Designing a helical minibinder against human neudesin

The site on human neudesin posed a problem of mixed chemistry. Aromatic rings and aliphatic side chains lay beside charged groups, spread over helices and loops, so a binder had to cover nonpolar surface while also accommodating polar atoms that would otherwise face water. All structures and binding effects described here were predicted by computation, and none was measured in a laboratory.

Target sequence: GQTPRPAERGPPVRLFTEEELARYGGEEEDQPIYLAVKGVVFDVTSGKEFYGRGAPYNALTGKDSTRGVAKMSLDPADLTHDTTGLTAKELEALDEVFTKVYKAKYPIVGYTARRILNEDGSPNLDFKPEDQPHFDIKDEF

Starting binder, 78 residues: MSELERRFRRILRELGEYERYATAEEKNIAQFDVNFFRKAMREGDRRAAERSLDNFEGILRRVIRRAERERRRRRGSQ

This is the structural model for those sequences.
């Protein structure tokens, strides 16, 4: 049949371990460039002048850079998912950038294991996929 | 006031003048450059400070080029 399903309208749900995500840090020209924020993996290939190999902000790629985005920092200590100790202002900046830059411009290709799974590897039942209606291919027909 | 600080303030002022032509992403990335510059200056790392200003000026040039394209279109040079 041709019955549409809700999953066909949303972004794909692909799980990335830290090791797998690290493969997409812009080292290879024929690979896409991925960057995770808040555990959401974005394809930032269209922004390669910022994120590509040798580009100034490449350090954010191939990993969950939530802290670096929140602090607007490329300091090696901030290239991590860990938001411990961030101020309310930094958390607000993170949410603003996440929504107005990453979700607005870059397609979601998956989620980090930390966002999808509990520590014991079981599915996180509180997991909610992010919505990107601007990339809904059906609306382009 | 140091040469680097004068350069930084010039770029910051010019970007402010062209702010309406800057994308949300360019504004975000410019903030990384500002923060990196200030850290480099506090640490006395002149080469890092210079690199951050080069990147910051690169953002400014992108924004200015966009503004000039829009001004040419408004002059009717279609």
């Amino acid at each position: 049949g041709q019955t549409p399903r809700p999953a066909e309208r949303g972004p794909p749900v692909r799980l990335f371990t830290e090791e797998e995500l690290a493969r997409y840090g812009g080292e290879e020209e024929d690979q896409p460039i991925y960057l995770a924020v808040k555990g959401v993996v974005f394809d930032v290939t269209s922004g390669k002048e910022f994120y590509g190999r040798g580009a100034p902000y490449n350090a954010l790629t191939g990993k969950d850079s939530t802290r670096g985005v929140a602090k607007m920092s490329l300091d090696p200590a901030d290239l991590t998912h860990d938001t411990t100790g961030l101020t309310a202002k930094e958390l607000e900046a993170l949410d603003e950038v996440f929504t107005k830059v990453y979700k607005a411009k870059y397609p979601i290709v998956g989620y980090t294991a930390r966002r999808i799974l509990n520590e014991d590897g079981s599915p996180n039942l509180d997991f909610k996929p992010e919505d990107q209606p601007h990339f809904d291919i059906k609306d382009e027909f | 006031m140091s040469e680097l600080e004068r350069r930084f303030r010039r770029i910051l002022r010019e970007l402010g003048e062209y702010e309406r032509y800057a994308t949300a992403e360019e504004k975000n990335i410019a903030q990384f450059d500002v923060n990196f510059f200030r850290k480099a200056m506090r640490e006395g790392d002149r080469r890092a400070a210079e690199r951050s200003l080069d990147n910051f000026e690169g953002i400014l040039r992108r924004v200015i080029r966009r503004a000039e394209r829009e001004r040419r279109r408004r002059r009717g040079s279609q």

The starting binder met neudesin mainly through its second helix, with further contacts from its third. Each round made one mutation in the reference, meaning the best design up to that point.

In round 1, the predicted binding call for glutamate 25 to tryptophan was a large loss. On the binder's second helix, Glu25 had rested against the target's Phe50, Val101, Lys105 and Tyr106, forming a salt bridge with Lys105 and a hydrogen bond to Tyr106. With tryptophan, the binder could not be placed reliably. A bulky, neutral indole probably could not replace a carboxylate among those polar partners.

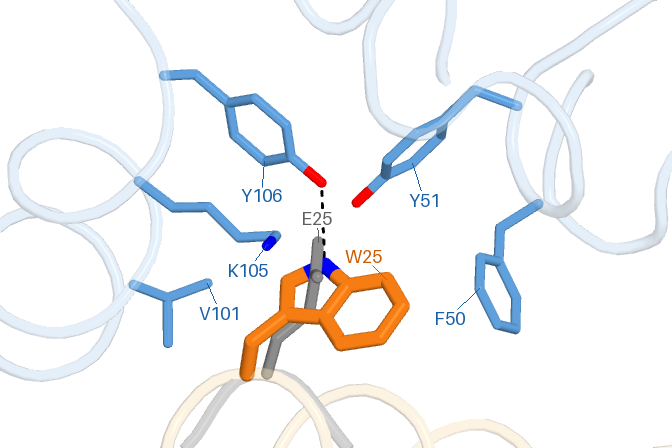
Glutamate 25 to tryptophan, with the old side chain in gray, the new one in orange and target residues, including Phe50, Lys105 and Tyr106, in blue. Here and below, any dashes link polar atoms that lie close in one sampled model; the text counts only contacts that most of the models share.

After asparagine 35 to isoleucine in round 2, the binder was predicted to bind far more loosely. Asn35, farther along the second helix, had hydrogen bonded to the target backbone at Lys71 and Met72. An isoleucine side chain cannot make such bonds, which may be why no dependable bound arrangement emerged.

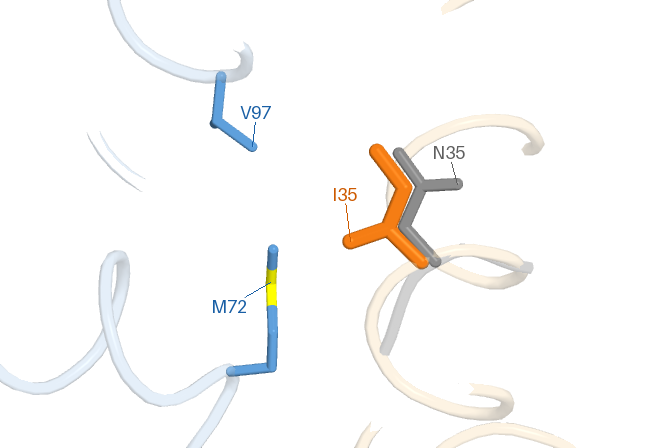
Asparagine 35 to isoleucine near target Met72 and Val97, with the old binder laid onto the new pose.

In the phenylalanine 32 to isoleucine variant of round 3, the modelled interaction was greatly weakened. From the middle of the second helix, Phe32 had reached target Leu60, Gly68, Met72, Ser73 and Leu74. The smaller isoleucine lost Leu60 and Gly68. Elsewhere, binder Glu25 gained a hydrogen bond to target Tyr51 and binder Lys39 a salt bridge to target Asp75, but binder Arg62 came close to the target's likewise positive Lys105. In this background, reduced packing and repulsion may have outweighed the gains.

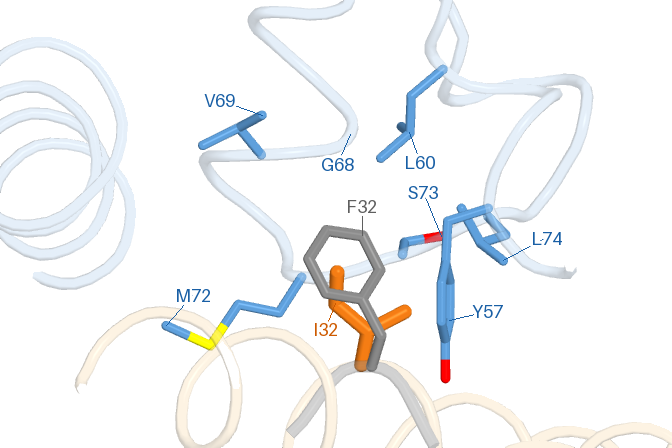
Phenylalanine 32 to isoleucine among target residues including Leu60, Gly68, Met72 and Leu74.

Asparagine 28 to threonine, in round 4, was computed to be unfavorable for binding. Asn28 on the second helix had touched target Val97. Threonine kept that contact and added target Met72, while binder Phe32 reached target Val69 and binder Lys39 paired with target Asp75. These added contacts did not explain the loss.

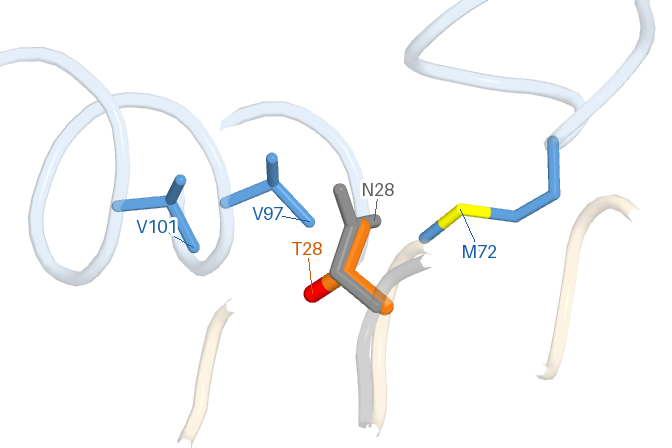
Asparagine 28 to threonine beside target Met72, Val97 and Val101.

Against the reference, round 5's arginine 62 to valine variant lost heavily on predicted affinity. Reaching from the third helix, Arg62 had formed a salt bridge with target Glu49 and lain against target Phe50. Valine, short and uncharged, made no lasting contact, and binder Glu25 also stopped packing against target Lys105. New polar contacts to target Tyr51 and Asp75 apparently could not compensate.

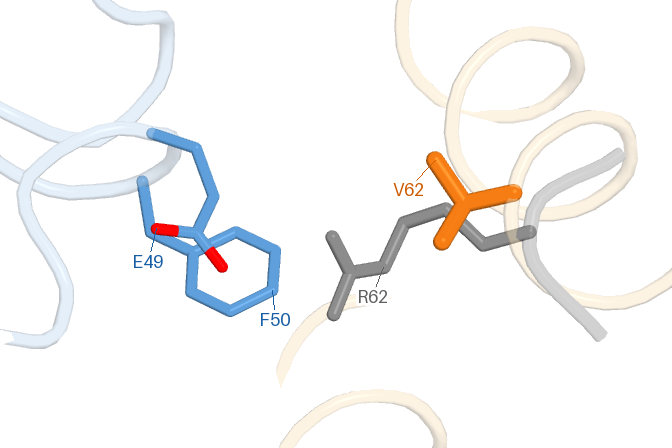
Arginine 62 to valine beside target Glu49 and Phe50.

Once asparagine 28 was changed to tyrosine in round 6, the predicted interaction stayed about as in the reference. The ring extended beyond target Val97 to Val69, Met72, Val101 and Tyr102, and neighboring binder residues gained contacts with target Tyr51 and Tyr57. Wider coverage brought no evident benefit, so the starting design remained the reference.

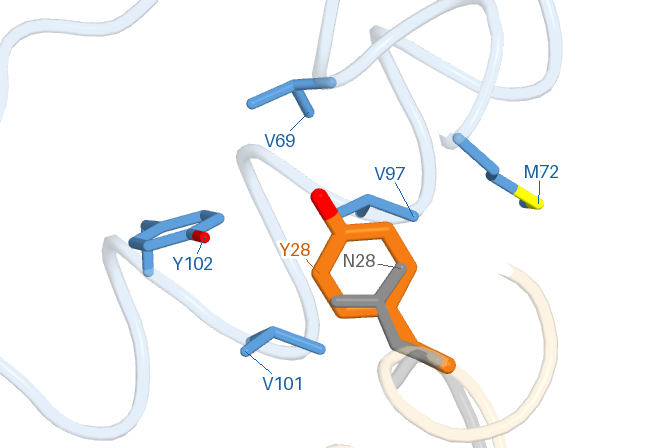
Asparagine 28 to tyrosine among target Val69, Met72, Val97, Val101 and Tyr102.

In round 7, the predicted binding call for isoleucine 29 to histidine was a gain. Ile29 on the second helix had sat against target Phe50 and Tyr57. Histidine kept both and hydrogen bonded to target Tyr51, as did binder Glu25, which gave up its packing against target Lys105. Either the new bonds or a shape better suited to the aromatic cluster could have helped. His29 was carried forward.

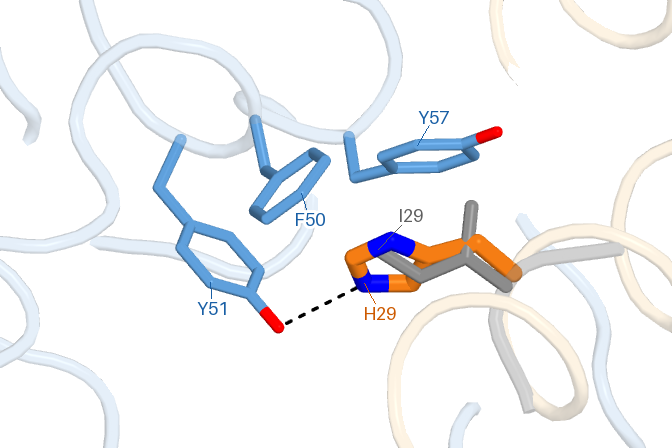
Isoleucine 29 to histidine beside target Phe50, Tyr51 and Tyr57.

After alanine 24 to glycine in round 8, the binder was expected to bind more loosely. Ala24, early in the second helix, had only grazed target Lys100 and Val101, and glycine grazed Val101 alone. Binder Arg62 lost its packing against target Phe50, although the binder gained packing with target Lys105 and Tyr57. Glycine's flexibility tends to destabilize helices, a plausible cost right beside binder Glu25.

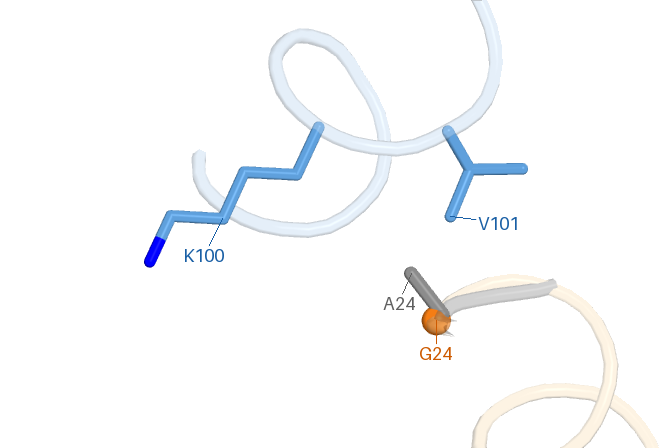
Alanine 24 to glycine near target Lys100 and Val101.

In round 9's phenylalanine 32 to isoleucine variant, now made alongside His29, the modelled interaction was strengthened. Isoleucine held target Met72 and Leu74 while releasing Leu60, Gly68 and Ser73, and binder Glu25 settled against target Tyr51. The same mutation had been very costly in round 3, and the backgrounds differed only at binder position 29, about one helical turn away. Perhaps that neighbor altered how the helix sat, letting a smaller side chain fit. The design with His29 and Ile32 became the reference.

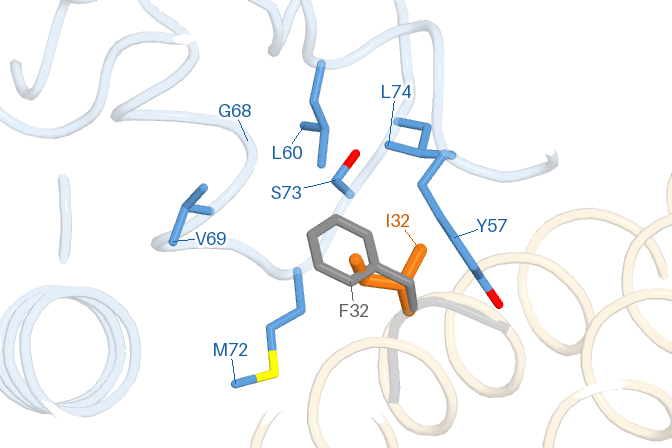
Phenylalanine 32 to isoleucine among target residues including Tyr57, Leu60, Met72 and Leu74.

Asparagine 35 to isoleucine, repeated in round 10, was predicted to be strongly unfavorable for binding. In this reference, binder Asn35 bonded to the target backbone only at Met72, yet replacing it again left the binder without a convincing placement. The amide appeared important in both backgrounds.

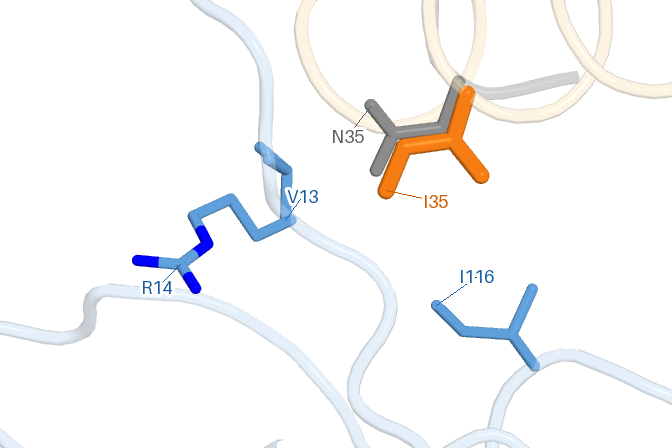
Asparagine 35 to isoleucine near target Val13, Arg14 and Ile116, with the old binder superimposed on the new pose.

Against the reference, round 11's serine 52 to alanine variant tied on predicted affinity. Neither side chain at this third-helix position made a persistent target contact, which fitted the lack of effect. Binder Asn35 regained its bond to the backbone of target Lys71, and binder Glu25 lost its packing against target Tyr51. Serine was retained.

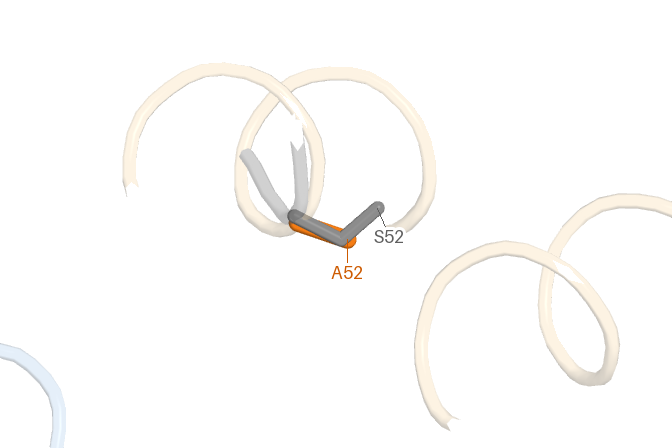
Serine 52 to alanine, with no target residue near enough to be drawn.

Once asparagine 28 was changed to threonine in round 12, the computed interaction was preserved. As in round 4, threonine added target Met72 to the existing Val97 contact, and this time binder Asn35 also bonded to the backbone of target Lys71. The earlier penalty did not recur, suggesting another dependence on neighboring residues, but the reference stayed unchanged.

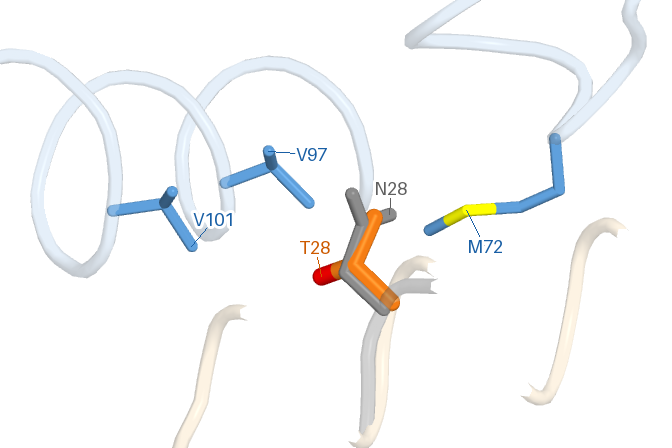
Asparagine 28 to threonine with target Met72, Val97 and Val101.

In round 13, the predicted binding call for isoleucine 59 to leucine was a loss. Ile59 on the third helix had lightly brushed target Phe50 and Tyr57, whereas leucine brushed only Tyr57. So faint a contact hardly explained the result; moving the side chain's branch point may also have disturbed packing within the binder.

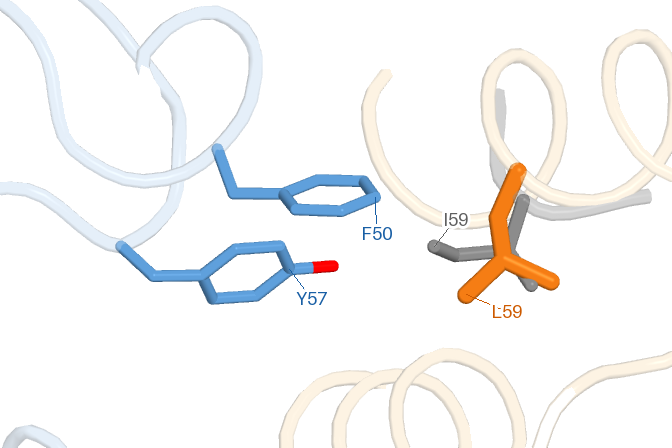
Isoleucine 59 to leucine near target Phe50 and Tyr57.

After glutamate 26 to tryptophan in round 14, the binder was predicted to bind much more loosely. Glu26 on the second helix had made only marginal contact with target Phe50, yet the variant had no well-defined binding position. The contacts left the cause unclear, though crowding by the indole or loss of the negative charge was possible.

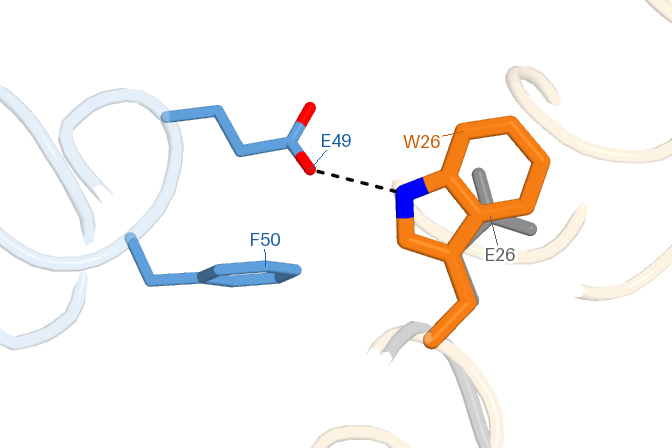
Glutamate 26 to tryptophan near target Glu49 and Phe50, with the old binder overlaid on the new pose.

In the isoleucine 32 to methionine variant of round 15, the modelled interaction was preserved. The longer, flexible chain kept target Met72 and Leu74 and reached Leu60. Binder Lys39 gained packing against target Asp75, while binder Glu25 lost it against target Tyr51. This nonpolar patch seemed to accept either shape, and Ile32 stayed.

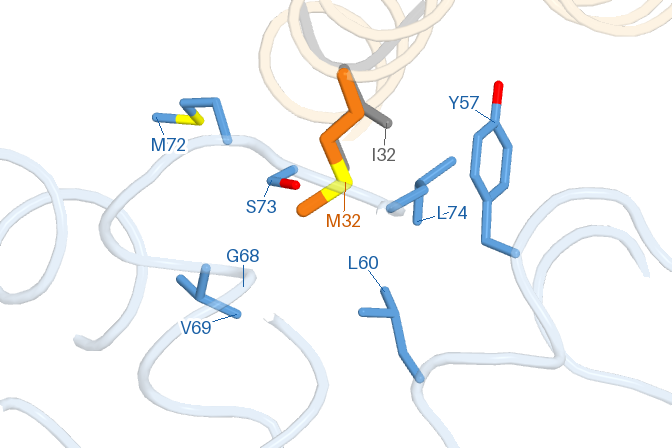
Isoleucine 32 to methionine among target residues including Leu60, Met72 and Leu74.

Aspartate 33 to leucine, in round 16, was computed to be highly unfavorable for binding. Asp33 on the second helix had both touched target Tyr57 and hydrogen bonded to it. Leucine has a similar branched outline but cannot accept a bond from a tyrosine hydroxyl. No trustworthy complex was obtained, suggesting that the polar group mattered.

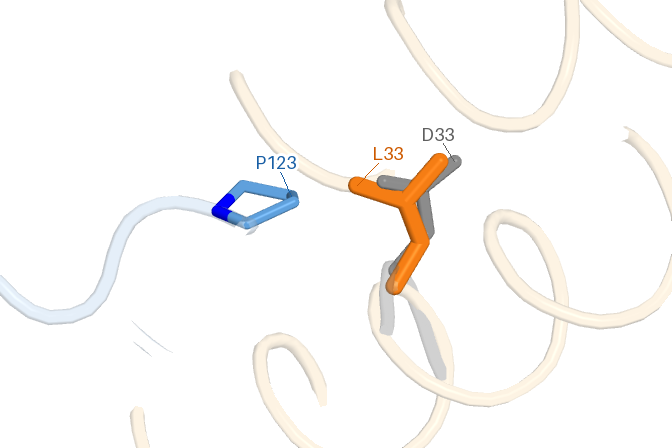
Aspartate 33 to leucine near target Pro123, with the old binder laid onto the new pose.

Against the reference, round 17's phenylalanine 36 to leucine variant tied on predicted affinity. Phe36 on the second helix had no consistent target contact, whereas leucine met target Leu74. Binder Thr23 also reached target Glu140 and Phe141, and binder Asn35 bonded to the backbone of target Lys71, but binder Arg62 lost its salt bridge to target Glu49. The changes may have cancelled, and the mutation was not kept.

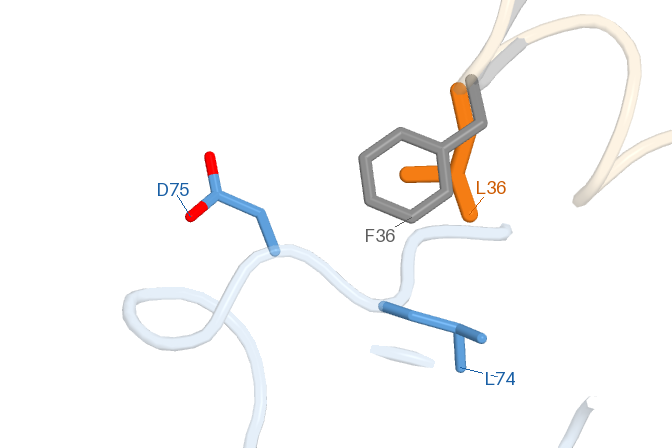
Phenylalanine 36 to leucine beside target Leu74 and Asp75.

Once histidine 29 was changed to leucine in round 18, the predicted interaction was slightly strengthened. Leucine stayed against target Phe50 and Tyr57 but gave up histidine's packing and hydrogen bond with Tyr51, so that bond appeared dispensable. Unlike the original isoleucine, neither histidine nor leucine branches at the beta carbon, and that shared shape may have suited the helix or the aromatic cluster. Leu29 entered the reference.

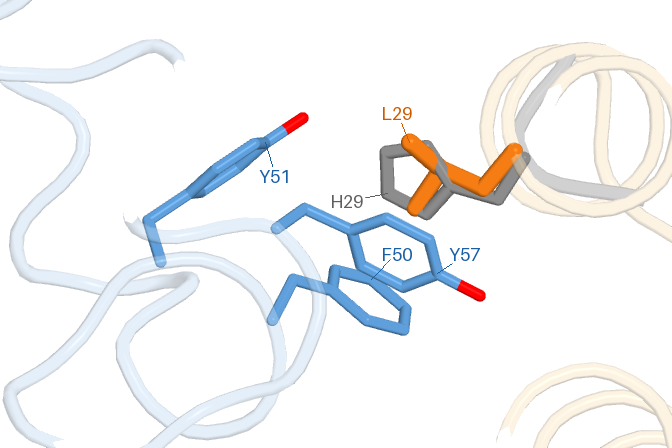
Histidine 29 to leucine beside target Phe50, Tyr51 and Tyr57.

After arginine 75 to isoleucine in round 19, the binder was expected to bind as before. Neither residue, late in the third helix, engaged the target steadily. Binder Thr23 touched target Glu140, and binder Glu25 packed against target Lys105 while nearing the like charge of Glu140, with no evident net effect. Arg75 was retained.

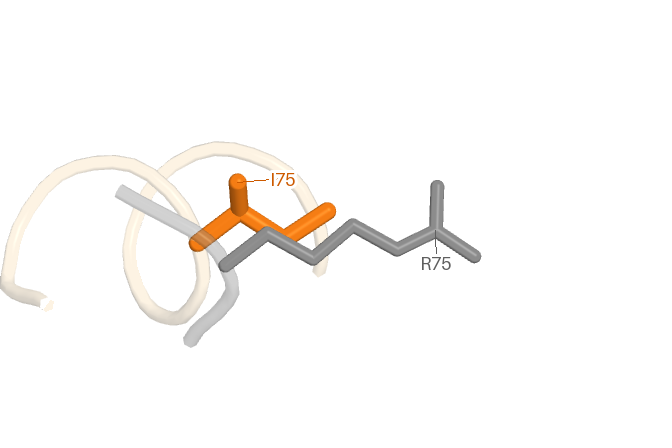
Arginine 75 to isoleucine, with no target residue close enough to be shown.

The best design overall was the reference from round 18, whose predicted binding was far better than that of the starting binder and whose interface was modelled with confidence. Its net mutations were isoleucine 29 to leucine and phenylalanine 32 to isoleucine.

Final binder: MSELERRFRRILRELGEYERYATAEEKNLAQIDVNFFRKAMREGDRRAAERSLDNFEGILRRVIRRAERERRRRRGSQ

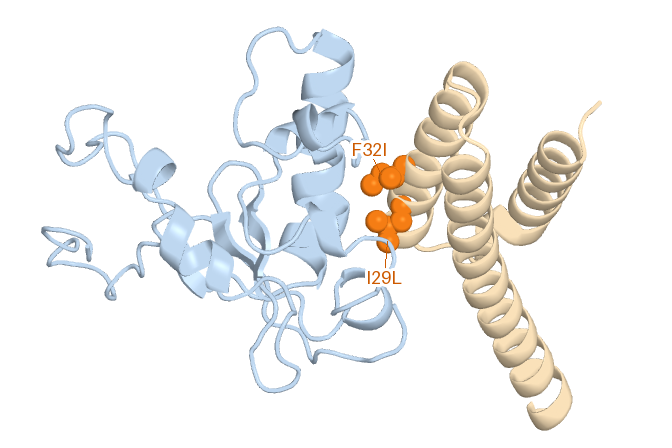
The whole final complex, with neudesin in pale blue, the binder in pale orange and the side chains that differ from the start as orange spheres.

Taken together, the predictions favored a binder with polar anchors around a compact nonpolar center. The anchors were a carboxylate at binder position 25 for target Tyr51, Lys105 and Tyr106, an aspartate at 33 for target Tyr57, an amide at 35 for the target backbone at Met72, and an arginine at 62 for target Glu49 and Phe50. Every hydrophobic replacement tried at these positions brought a large predicted loss. In the center, the predictions favored leucine at 29 against target Phe50 and Tyr57, with histidine close behind, and isoleucine or methionine at 32 against target Met72 and Leu74. These positions were best chosen together, since Ile32 helped beside His29 and hurt beside Ile29.

Around that center, the predictions argued against glycine at binder position 24, tryptophan at 26 and leucine at 59, even though the original residues scarcely met the target. Extra contacts from positions 28 and 36 brought no predicted gain, nor did the mutations at 52 and 75, away from the interface. Binder Gln31 and Asn55 touched target Met72 and Pro56 respectively but were never varied, so their preferences remained unknown.